# Reading a Nanobody Interface, One Substitution at a Time

The target is a metallo-beta-lactamase domain-containing protein from Pirellulaceae, and the binder is a nanobody. All structures here are modelled, and every verdict on binding rests on computed interface scores, not on laboratory measurements.

Target sequence: MKTLEVHCLGTAGYHPNESRHTSCYFLPKSGVLLDAGTGIFRLPKLIETDHLDILLSHAHLDHVVGLTFLLDILHQRPVKEVCVWGQREKLAAIREHLFHESLFPVAIPVTWHAIDDQSTCDLHGTEMSWRPQEHPGGSVAYRLHTPRPESSASDPPAVLVYATDTLGEDDPESLRWMSGADLLMHECNFDNQNQKWAEKTGHCYLRKVLDIAGQTKPRRLLLTHINPIAELEIGDEGQSLDCPIEIATDGLSVAF

Starting binder sequence: EVQLQESGGGLVQAGGSLRLSCAASGSISDYNFVGWYRQAPGKQREVVAVILRSGVIQYVDSVKGRFTISRDNAKNTVYLQMNSLKPEDTAVYYCNVIGVLGGLYQEWGKGTLVTVSS

Here is the predicted structure of the unmutated complex.
């Protein structure tokens, strides 16, 4: 079976540093973008579809500020349709406040889609579902089922789970929902020595993420939302997993 | 500063057609995005159709196959042909131009009301 790829356009949480822009990950074969942080400026050369579906985990600025870059992106690489998906209240906050005249006084040509009314949504052939997570102001994780290139209807889809800005959802129902991914993309903002800070800020530390991965059994784990002032090292703890594990870096491409 | 003036709105029965025009006081070919947005009562302004400088045209799904955006650069005019109108199309329609390159610039028209009766 042919693989799909995710391209890491921005891998930091909170703010960029010299080597990392903020959260933005792109799936060229499906036209799906996961968050719209500062890394979105890298998007034009990667677009392979006539459409974009932008999935927002929540409305914190490090995940949405790149929406204000869209006019130049679309000028460089025109597409026929751009959809922005998220929780209704988060989309309303973005439209009212981020696109307020005092902050960004120009409209963007996108269609806004609230996810709240349906458990699954069609993203131009990718099936998306979502699940709420614990984080200040709330966030959602996304699960994507995408037909593989040149596959038949009887072939299983590629499964990607994107879980960022979360305390680490480890109740039995959440673990079942995340299970069986070809790629699990999970935030890991802190090392084990900073568990208290992870819990206070609504983020995860390494051991928590490895425990979740051990229970959900992904074929590959990608650690995201990397702390821009305290670089993560996996060390020997990653040896307990039965699957490859990588720390996302800007420019990385991961097959799944 | 370009000034935009919409016309062609009005009351029409469902299934009917209207053609909106937007006359610009200057060249519309200088802008990167030229298009139509609409605002229904109690809702936020939404994109309907946009022409990009490249010639690519965007439509919102709810109007595809029914609405056609076009422009006449010699007349500095943008059009929206609206066929098979539905009550859900009732809104104030605004034309808009957006320029990039060296800065962000936008102008709106004052809007024209379209009412579609059932």
């Amino acid at each position: 079976m042919k693989t799909l790829e995710v391209h890491c356009l921005g891998t930091a949480g909170y703010h960029p540093n010299e080597s990392r822009h903020t959260s933005c990950y792109f799936l060229p074969k499906s036209g799906v973008l996961l968050d719209a942080g500062t890394g979105i400026f890298r998007l034009p050369k990667l677009i392979e579809t006539d459409h974009l579906d932008i999935l927002l985990s929540h409305a914190h600025l490090d995940h949405v500020v790149g929406l204000t870059f869209l006019l130049d992106i679309l000028h460089q690489r025109p597409v026929k349709e751009v959809c922005v998906w998220g929780q209704r209240e988060k989309l309303a906050a973005i439209r009212e406040h981020l696109f307020h005249e005092s902050l960004f006084p120009v409209a963007i040509p996108v269609t806004w889609h609230a996810i709240d009314d349906q458990s699954t949504c069609d993203l131009h052939g990718t099936e998306m579902s979502w699940r709420p997570q614990e984080h200040p102001g709330g966030s959602v994780a996304y699960r994507l089922h995408t037909p593989r290139p040149e596959s038949s209807a009887s072939d299983p889809p590629a499964v990607l789970v994107y879980a960022t800005d979360t305390l680490g959802e480890d109740d039995p129902e959440s673990l079942r929902w995340m299970s069986g991914a070809d790629l699990l993309m999970h935030e890991c903002n802190f090392d084990n020595q900073n568990q208290k800070w992870a819990e206070k800020t609504g983020h995860c530390y390494l051991r928590k993420v490895l425990d979740i991965a051990g229970q959900t059994k992904p074929r590959r784990l990608l650690l995201t939302h990397i702390n821009p002032i305290a670089e993560l090292e996996i060390g020997d703890e990653g040896q307990s997993l039965d699957c490859p594990i990588e720390i996302a870096t800007d420019g990385l491409s991961v097959a799944f | 500063e370009v000034q935009l003036q919409e016309s062609g709105g009005g009351l029409v029965q469902a299934g009917g057609s209207l053609r909106l025009s937007c006359a610009a006081s200057g060249s519309i070919s200088d802008y990167n995005f030229v298009g139509w947005y609409r605002q229904a009562p109690g809702k936020q302004r939404e994109v309907v159709a946009v022409i990009l400088r490249s010639g690519v045209i965007q439509y919102v799904d709810s109007v595809k196959g029914r609405f056609t955006i076009s422009r006449d650069n010699a007349k500095n005019t943008v059009y929206l042909q609206m066929n098979s109108l539905k009550p859900e199309d009732t809104a104030v329609y605004y034309c808009n131009v957006i320029g990039v390159l060296g800065g962000l610039y936008q102008e709106w028209g004052k809007g024209t009301l379209v009412t579609v009766s059932s």

Residues are numbered sequentially along each chain.

## The site

The target offers a largely nonpolar surface with charged edges. L71, L74 and H75 lie on helices, P78 to K80 form a loop, and F104 to V110 form another. Charge comes from R95, E81 and D72.

In the starting model, the binder's F33 (CDR1) rests against L71, L74 and P109, while N32 hydrogen-bonds to H75. In CDR2, L52 and V56 cover P78, and Q58 reaches the backbone of V79. In CDR3, I98 and V100 meet L71, L104 meets F104, and Q106 hydrogen-bonds to the backbone of P105 and A107. Framework residues R45, E46 and K64 engage R95 and E81.

Each trial changes the running best, which at first is this starting design.

## Trial 1: F33->V / Q58->K

Problem: How is binding affected by F33->V in CDR1 together with Q58->K in CDR2?

Solution: Negatively, and by a large predicted margin, so the running best stays. F33 had covered L71, L74 and P109, and Q58 had bonded to V79's backbone beside K80. The model no longer places the binder with confidence, so new contacts can't be read. One possible reason is that lysine brings positive charge towards the target's own K80.

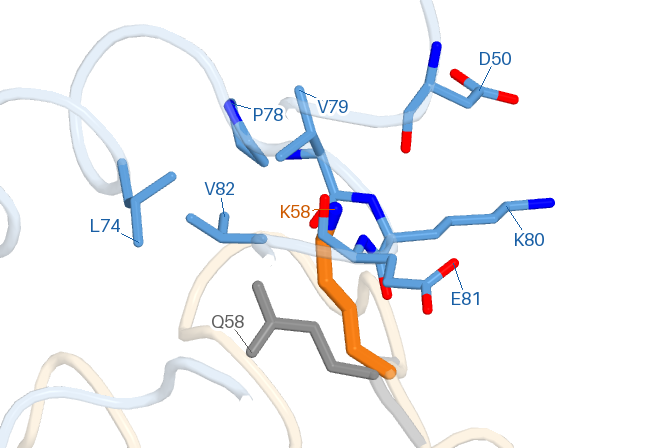
Q58->K laid onto the earlier pose, near K80, E81 and V79; old side chain gray, new one orange, target residues blue. Only one of the repeated predictions is pictured each time, with dashes for its possible hydrogen bonds; a bond that most other predictions lack is treated as absent in the text.

## Trial 2: F33->K / L52->K

Problem: How would F33->K / L52->K, one lysine in CDR1 and one in CDR2, change the interaction with the target?

Solution: It would weaken it greatly, the prediction says, and neither lysine is kept. F33 had its nonpolar contacts with L71, L74 and P109, and L52 sat on P78. Again the binder's placement is uncertain. Two charged side chains probably suit this greasy surface poorly, though the pair can't be separated.

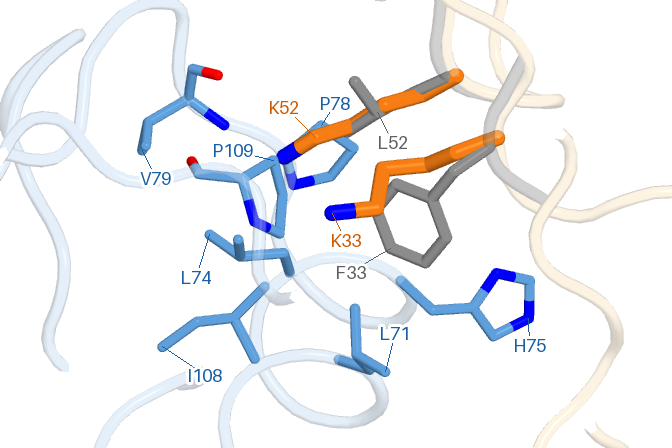
F33->K / L52->K laid onto the earlier pose, near L71, L74, P78 and P109.

## Trial 3: L52->D / Y59->V

Problem: Could L52->D / Y59->V, both in CDR2, boost the binder's affinity for the target?

Solution: No, it is predicted to weaken binding by a large margin, and the running best is unchanged. L52 had rested on P78, while Y59 only grazed K80. The variant has no trustworthy pose. A short, negatively charged aspartate is likely a poor stand-in for leucine against proline, but Y59->V may contribute too.

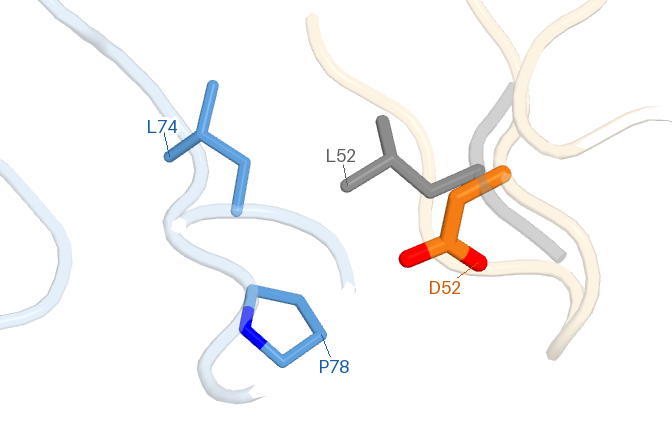
L52->D laid onto the earlier pose, near L74 and P78.

## Trial 4: I98->L / Y105->M

Problem: How is binding affected by I98->L / Y105->M, two substitutions in CDR3?

Solution: Negatively, according to the prediction, so neither is carried forward. I98 had touched L71, V106 and A107; L98 keeps the first two and loses A107. Y105 had only brushed V106, and M105 has no steady contact. L104 gains V106, yet this doesn't compensate. Leucine's different branching may fit the pocket less well.

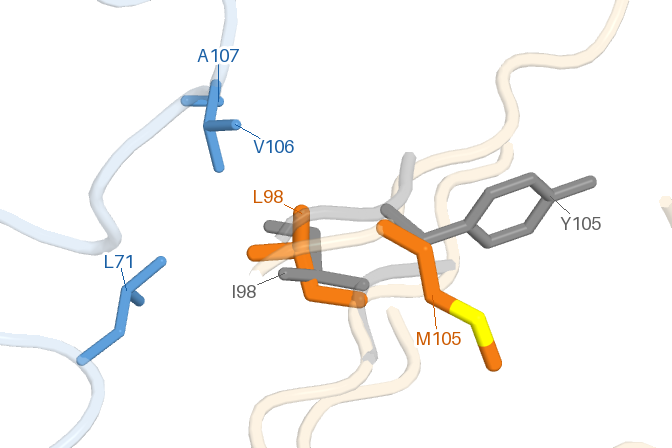
I98->L / Y105->M, near L71, V106 and A107.

## Trial 5: L104->P

Problem: How would L104->P, in CDR3, change the interaction with the target?

Solution: It would strengthen it, by prediction, and P104 joins the running best. L104 had leaned on F104 of the target; P104 keeps that contact and adds V106. Proline's compact, rigid, nonpolar ring plausibly suits this loop.

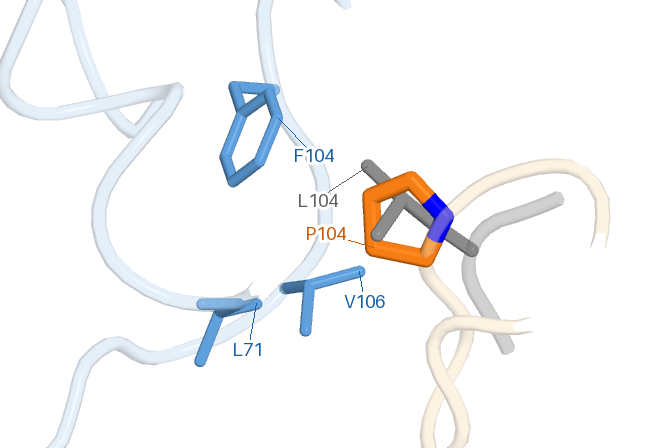
L104->P, near F104, V106 and L71.

## Trial 6: F33->L / Y105->F

Problem: Could F33->L in CDR1, with Y105->F in CDR3, boost the binder's affinity?

Solution: No, the predicted effect is a heavy loss of binding. The running best keeps F33 and Y105. F33 had spanned L71, L74 and P109, while Y105 had slight contact with V106. The model finds no dependable placement. Leucine is nonpolar but lacks the aromatic ring, which may matter here; the second substitution leaves that unproven.

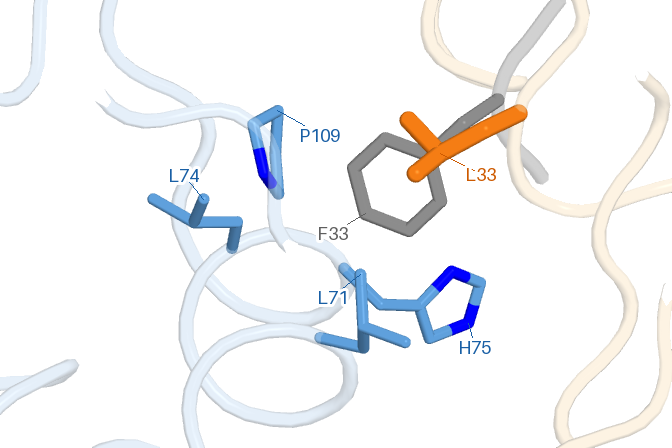
F33->L laid onto the earlier pose, near L71, L74, H75 and P109.

## Trial 7: V100->F

Problem: How is binding affected by V100->F, in CDR3?

Solution: Negatively, the model predicts, and V100 stays. V100 had touched both L71 and H75; F100 holds only H75. Nearby, I98 loses A107, although Y37 gains a hydrogen bond to A107's backbone. The larger ring is probably too bulky to settle where valine did.

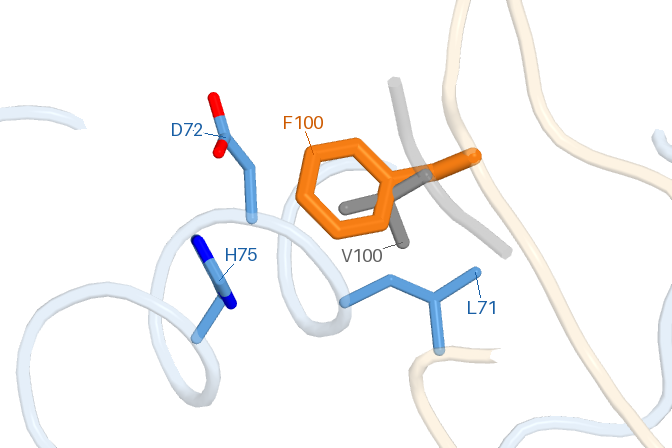
V100->F, near L71, D72 and H75.

## Trial 8: V56->I / I57->M

Problem: How would V56->I / I57->M, neighbours in CDR2, change the interaction?

Solution: It would weaken it, with a large predicted drop, so both original residues remain. Yet the contacts look the same: position 56 still rests on P78 and K80, and position 57 still only skims K80. Nothing in them explains the loss.

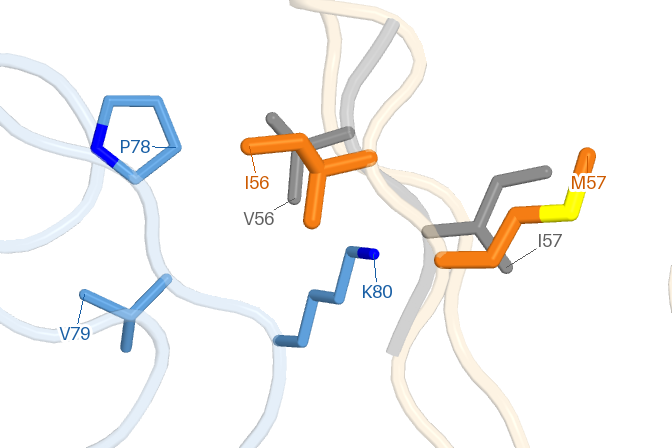
V56->I / I57->M, near P78, V79 and K80.

## Trial 9: I98->L / V100->T

Problem: Could I98->L / V100->T, both in CDR3, boost the binder's affinity?

Solution: No, binding is expected to drop by a wide margin, and the running best stands. I98's firm contacts with L71, V106 and A107 become slight ones. T100 keeps L71 and gains a hydrogen bond to D72, but gives up H75. The new polar bond probably doesn't repay the lost nonpolar contact.

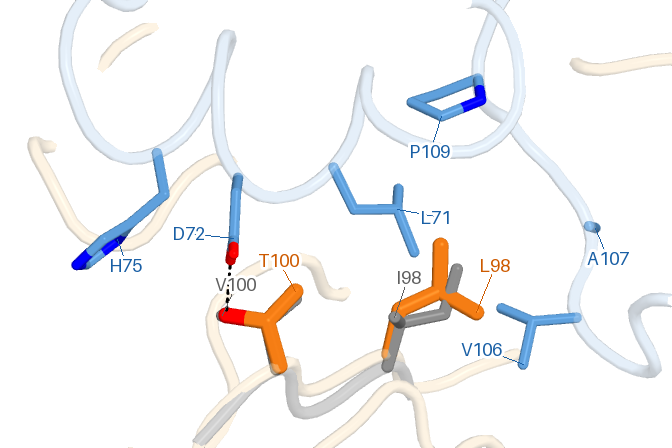
I98->L / V100->T, near L71, D72, H75, V106 and A107.

## Trial 10: L52->Y / Y59->L

Problem: How is binding affected by L52->Y / Y59->L, which moves the tyrosine within CDR2?

Solution: Positively, by prediction, and both substitutions are carried forward. L52 had touched only P78; Y52 also reaches L74 and hydrogen-bonds to V79's backbone. Y59 had grazed K80, and L59 forms a backbone-to-backbone hydrogen bond with it. Q58 switches its bond from V79's backbone to V82's and meets E81, F33 gains H75, and V56 loses K80. Tyrosine's mix of ring and hydroxyl plausibly suits a nonpolar patch beside exposed backbone, though the pair was tested together.

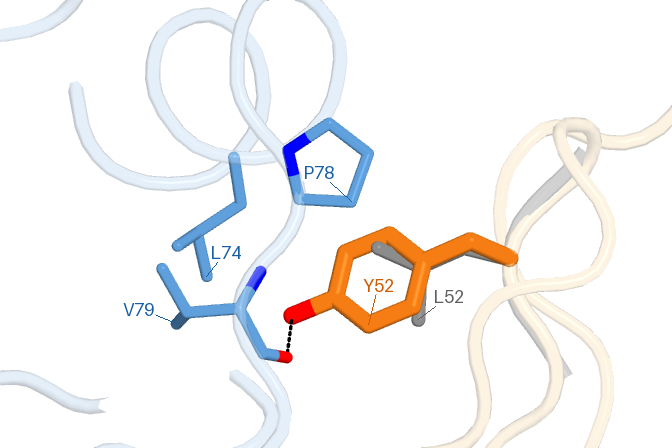
L52->Y, near L74, P78 and V79.

## Trial 11: Y52->E / S54->E

Problem: How would Y52->E / S54->E, two acidic residues in CDR2, change the interaction?

Solution: It would weaken it severely, the prediction says, and the running best keeps Y52 and S54. E52 holds P78 and hydrogen-bonds to H75, but loses L74 and V79's backbone. S54 had only skimmed P78, and E54 does little more at H75. E46 gains a salt bridge with R95, while F33 loses H75 and Q58 loses E81 and V82. Negative charge likely sits badly on this nonpolar patch.

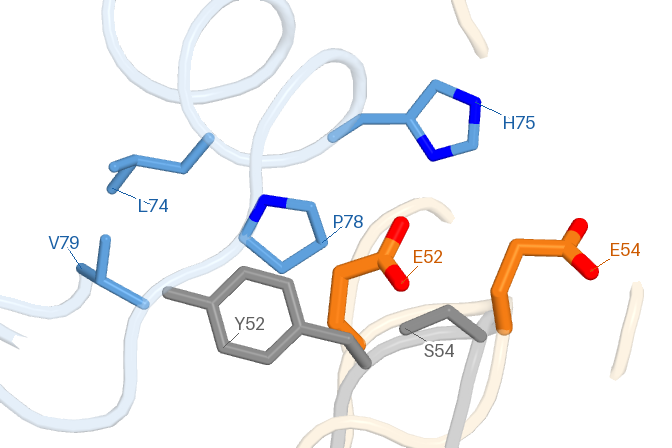
Y52->E / S54->E, near L74, H75, P78 and V79.

## Trial 12: Q106->R

Problem: Could Q106->R, in CDR3, boost the binder's affinity?

Solution: No, the model predicts much weaker binding, so Q106 remains. Q106 had hydrogen-bonded to the backbone of P105 and A107. R106 keeps P105 and V106 and adds a salt bridge with E101, but drops A107. Elsewhere, N32 and F33 lose contacts with H75, and V100 loses L71. The longer, charged side chain may disturb the surrounding fit.

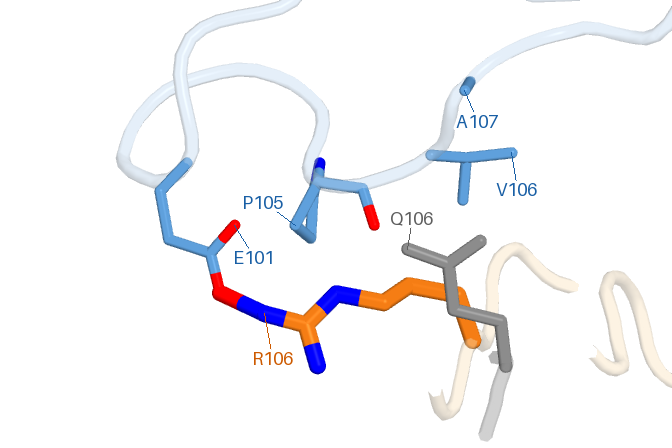
Q106->R, near E101, P105, V106 and A107.

## Trial 13: N32->S / Y105->R

Problem: How is binding affected by N32->S in CDR1 together with Y105->R in CDR3?

Solution: Positively, the model predicts, and both enter the running best. S32 keeps the hydrogen bond and contact with H75 that N32 had. R105, like Y105, only brushes V106, and F33 loses H75. These contacts don't explain the gain, and the pair leaves the credit undivided.

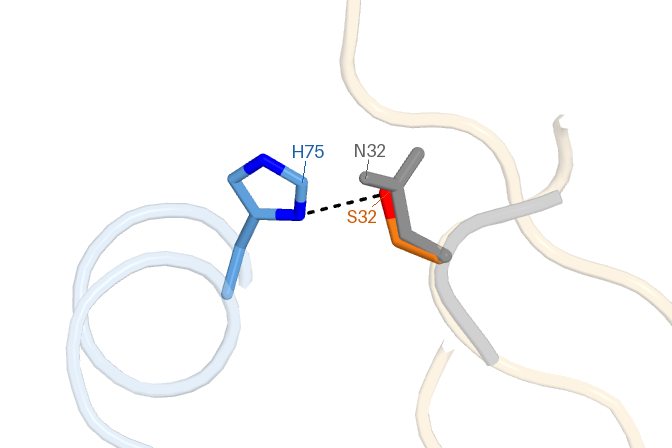
N32->S, near H75.

## Trial 14: L59->I

Problem: How would L59->I, in CDR2, change the interaction with the target?

Solution: By prediction, it likely wouldn't change it, and the running best keeps L59. Either residue has only slight contact with K80. Two nonpolar side chains of similar size are probably interchangeable at this edge.

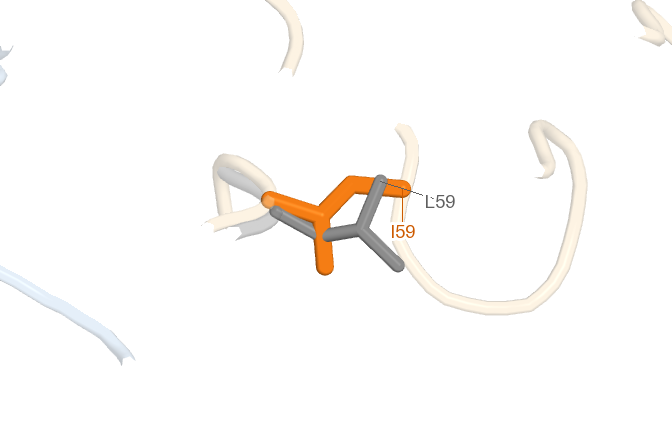
L59->I, with no target residue close enough to be drawn.

## Trial 15: Y52->K / L59->I

Problem: Could Y52->K / L59->I, both in CDR2, boost the binder's affinity?

Solution: No, binding is predicted to weaken, and Y52 and L59 stay. K52 keeps P78 and the bond to V79's backbone but loses L74, and Q58 loses E81. Since L59->I alone is predicted neutral, the lysine is the likelier cause: it has no aromatic ring to cover L74.

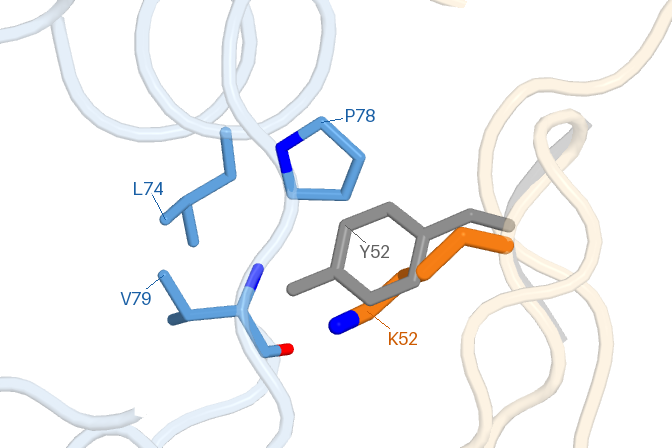
Y52->K, near L74, P78 and V79.

## Trial 16: Y52->W / P104->G

Problem: How is binding affected by Y52->W in CDR2 together with P104->G in CDR3?

Solution: Negatively, with a large predicted loss; neither is adopted. W52 covers L74, H75, P78 and P109 but gives up the bond to V79's backbone. P104 had met F104 and V106, while G104 has no steady contact, probably because glycine has no side chain to offer. V56 gains V79, whereas F33 loses L74 and Q58 loses E81. The two effects can't be separated.

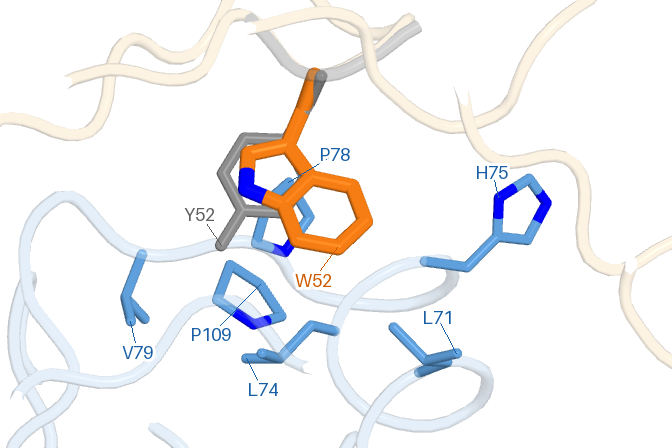
Y52->W, near L71, L74, H75, P78, V79 and P109.

## Trial 17: F33->N

Problem: How would F33->N, in CDR1, change the interaction?

Solution: It would weaken it, by prediction, and F33 stays. F33 had rested on L71, L74 and P109; N33 makes no lasting contact. Y52 also loses its bond to V79's backbone and Q58 loses E81, though V56 gains V79. A small polar side chain likely can't replace the aromatic ring.

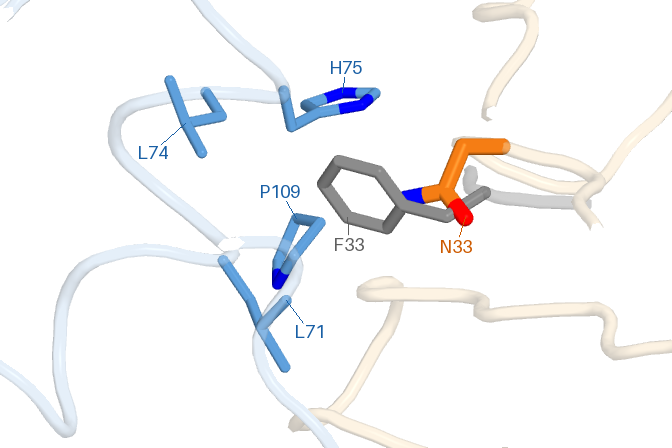
F33->N, near L71, L74, H75 and P109.

## The final design

The overall best is the design from Trial 13, carrying N32->S, L52->Y, Y59->L, L104->P and Y105->R. It is predicted to bind far better than the start, with a confidently modelled interface.

Final binder sequence: EVQLQESGGGLVQAGGSLRLSCAASGSISDYSFVGWYRQAPGKQREVVAVIYRSGVIQLVDSVKGRFTISRDNAKNTVYLQMNSLKPEDTAVYYCNVIGVLGGPRQEWGKGTLVTVSS

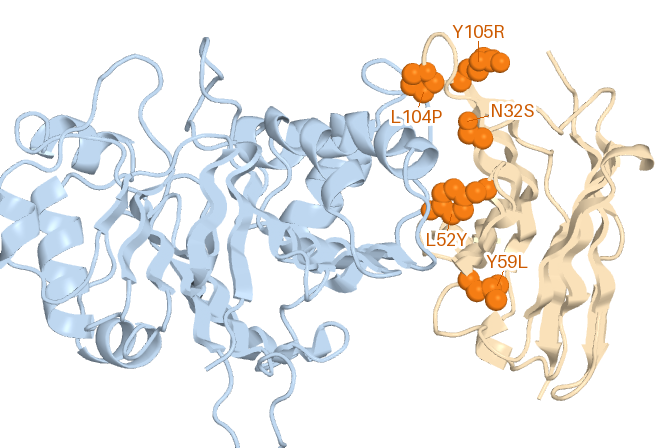
The whole final complex, target pale blue and binder pale orange, with side chains that differ from the start as orange spheres.

## What this target wants from a binder

The predictions favor an aromatic anchor at position 33, set against L71, L74 and P109. Asparagine there is predicted worse on its own; valine, leucine and lysine also fare badly, though always with a second substitution.

Position 52 favors tyrosine, which covers L74 and P78 and bonds to V79's backbone. Variants with acids or lysine there are all predicted to do worse. Tryptophan remains unresolved, because it was tried only alongside P104->G.

In CDR3, the predictions favor isoleucine at 98 and valine at 100, against L71 and its neighbours. Phenylalanine at 100 is predicted worse alone, while the evidence on leucine at 98 and threonine at 100 comes from pairs. Proline suits position 104, and an uncharged glutamine suits 106, where it bonds to the target's backbone.

Position 59 tolerates leucine or isoleucine. Serine at 32 and arginine at 105 are predicted to help as a pair, for reasons the contacts don't show. Changing 56 and 57 together is best avoided, though the cause is equally unclear.

Above all, the predictions warn against putting charge on the nonpolar patch, or trading a good fit for one new polar bond: E52, T100 and R106 each gain such a bond in designs that are predicted to be far worse.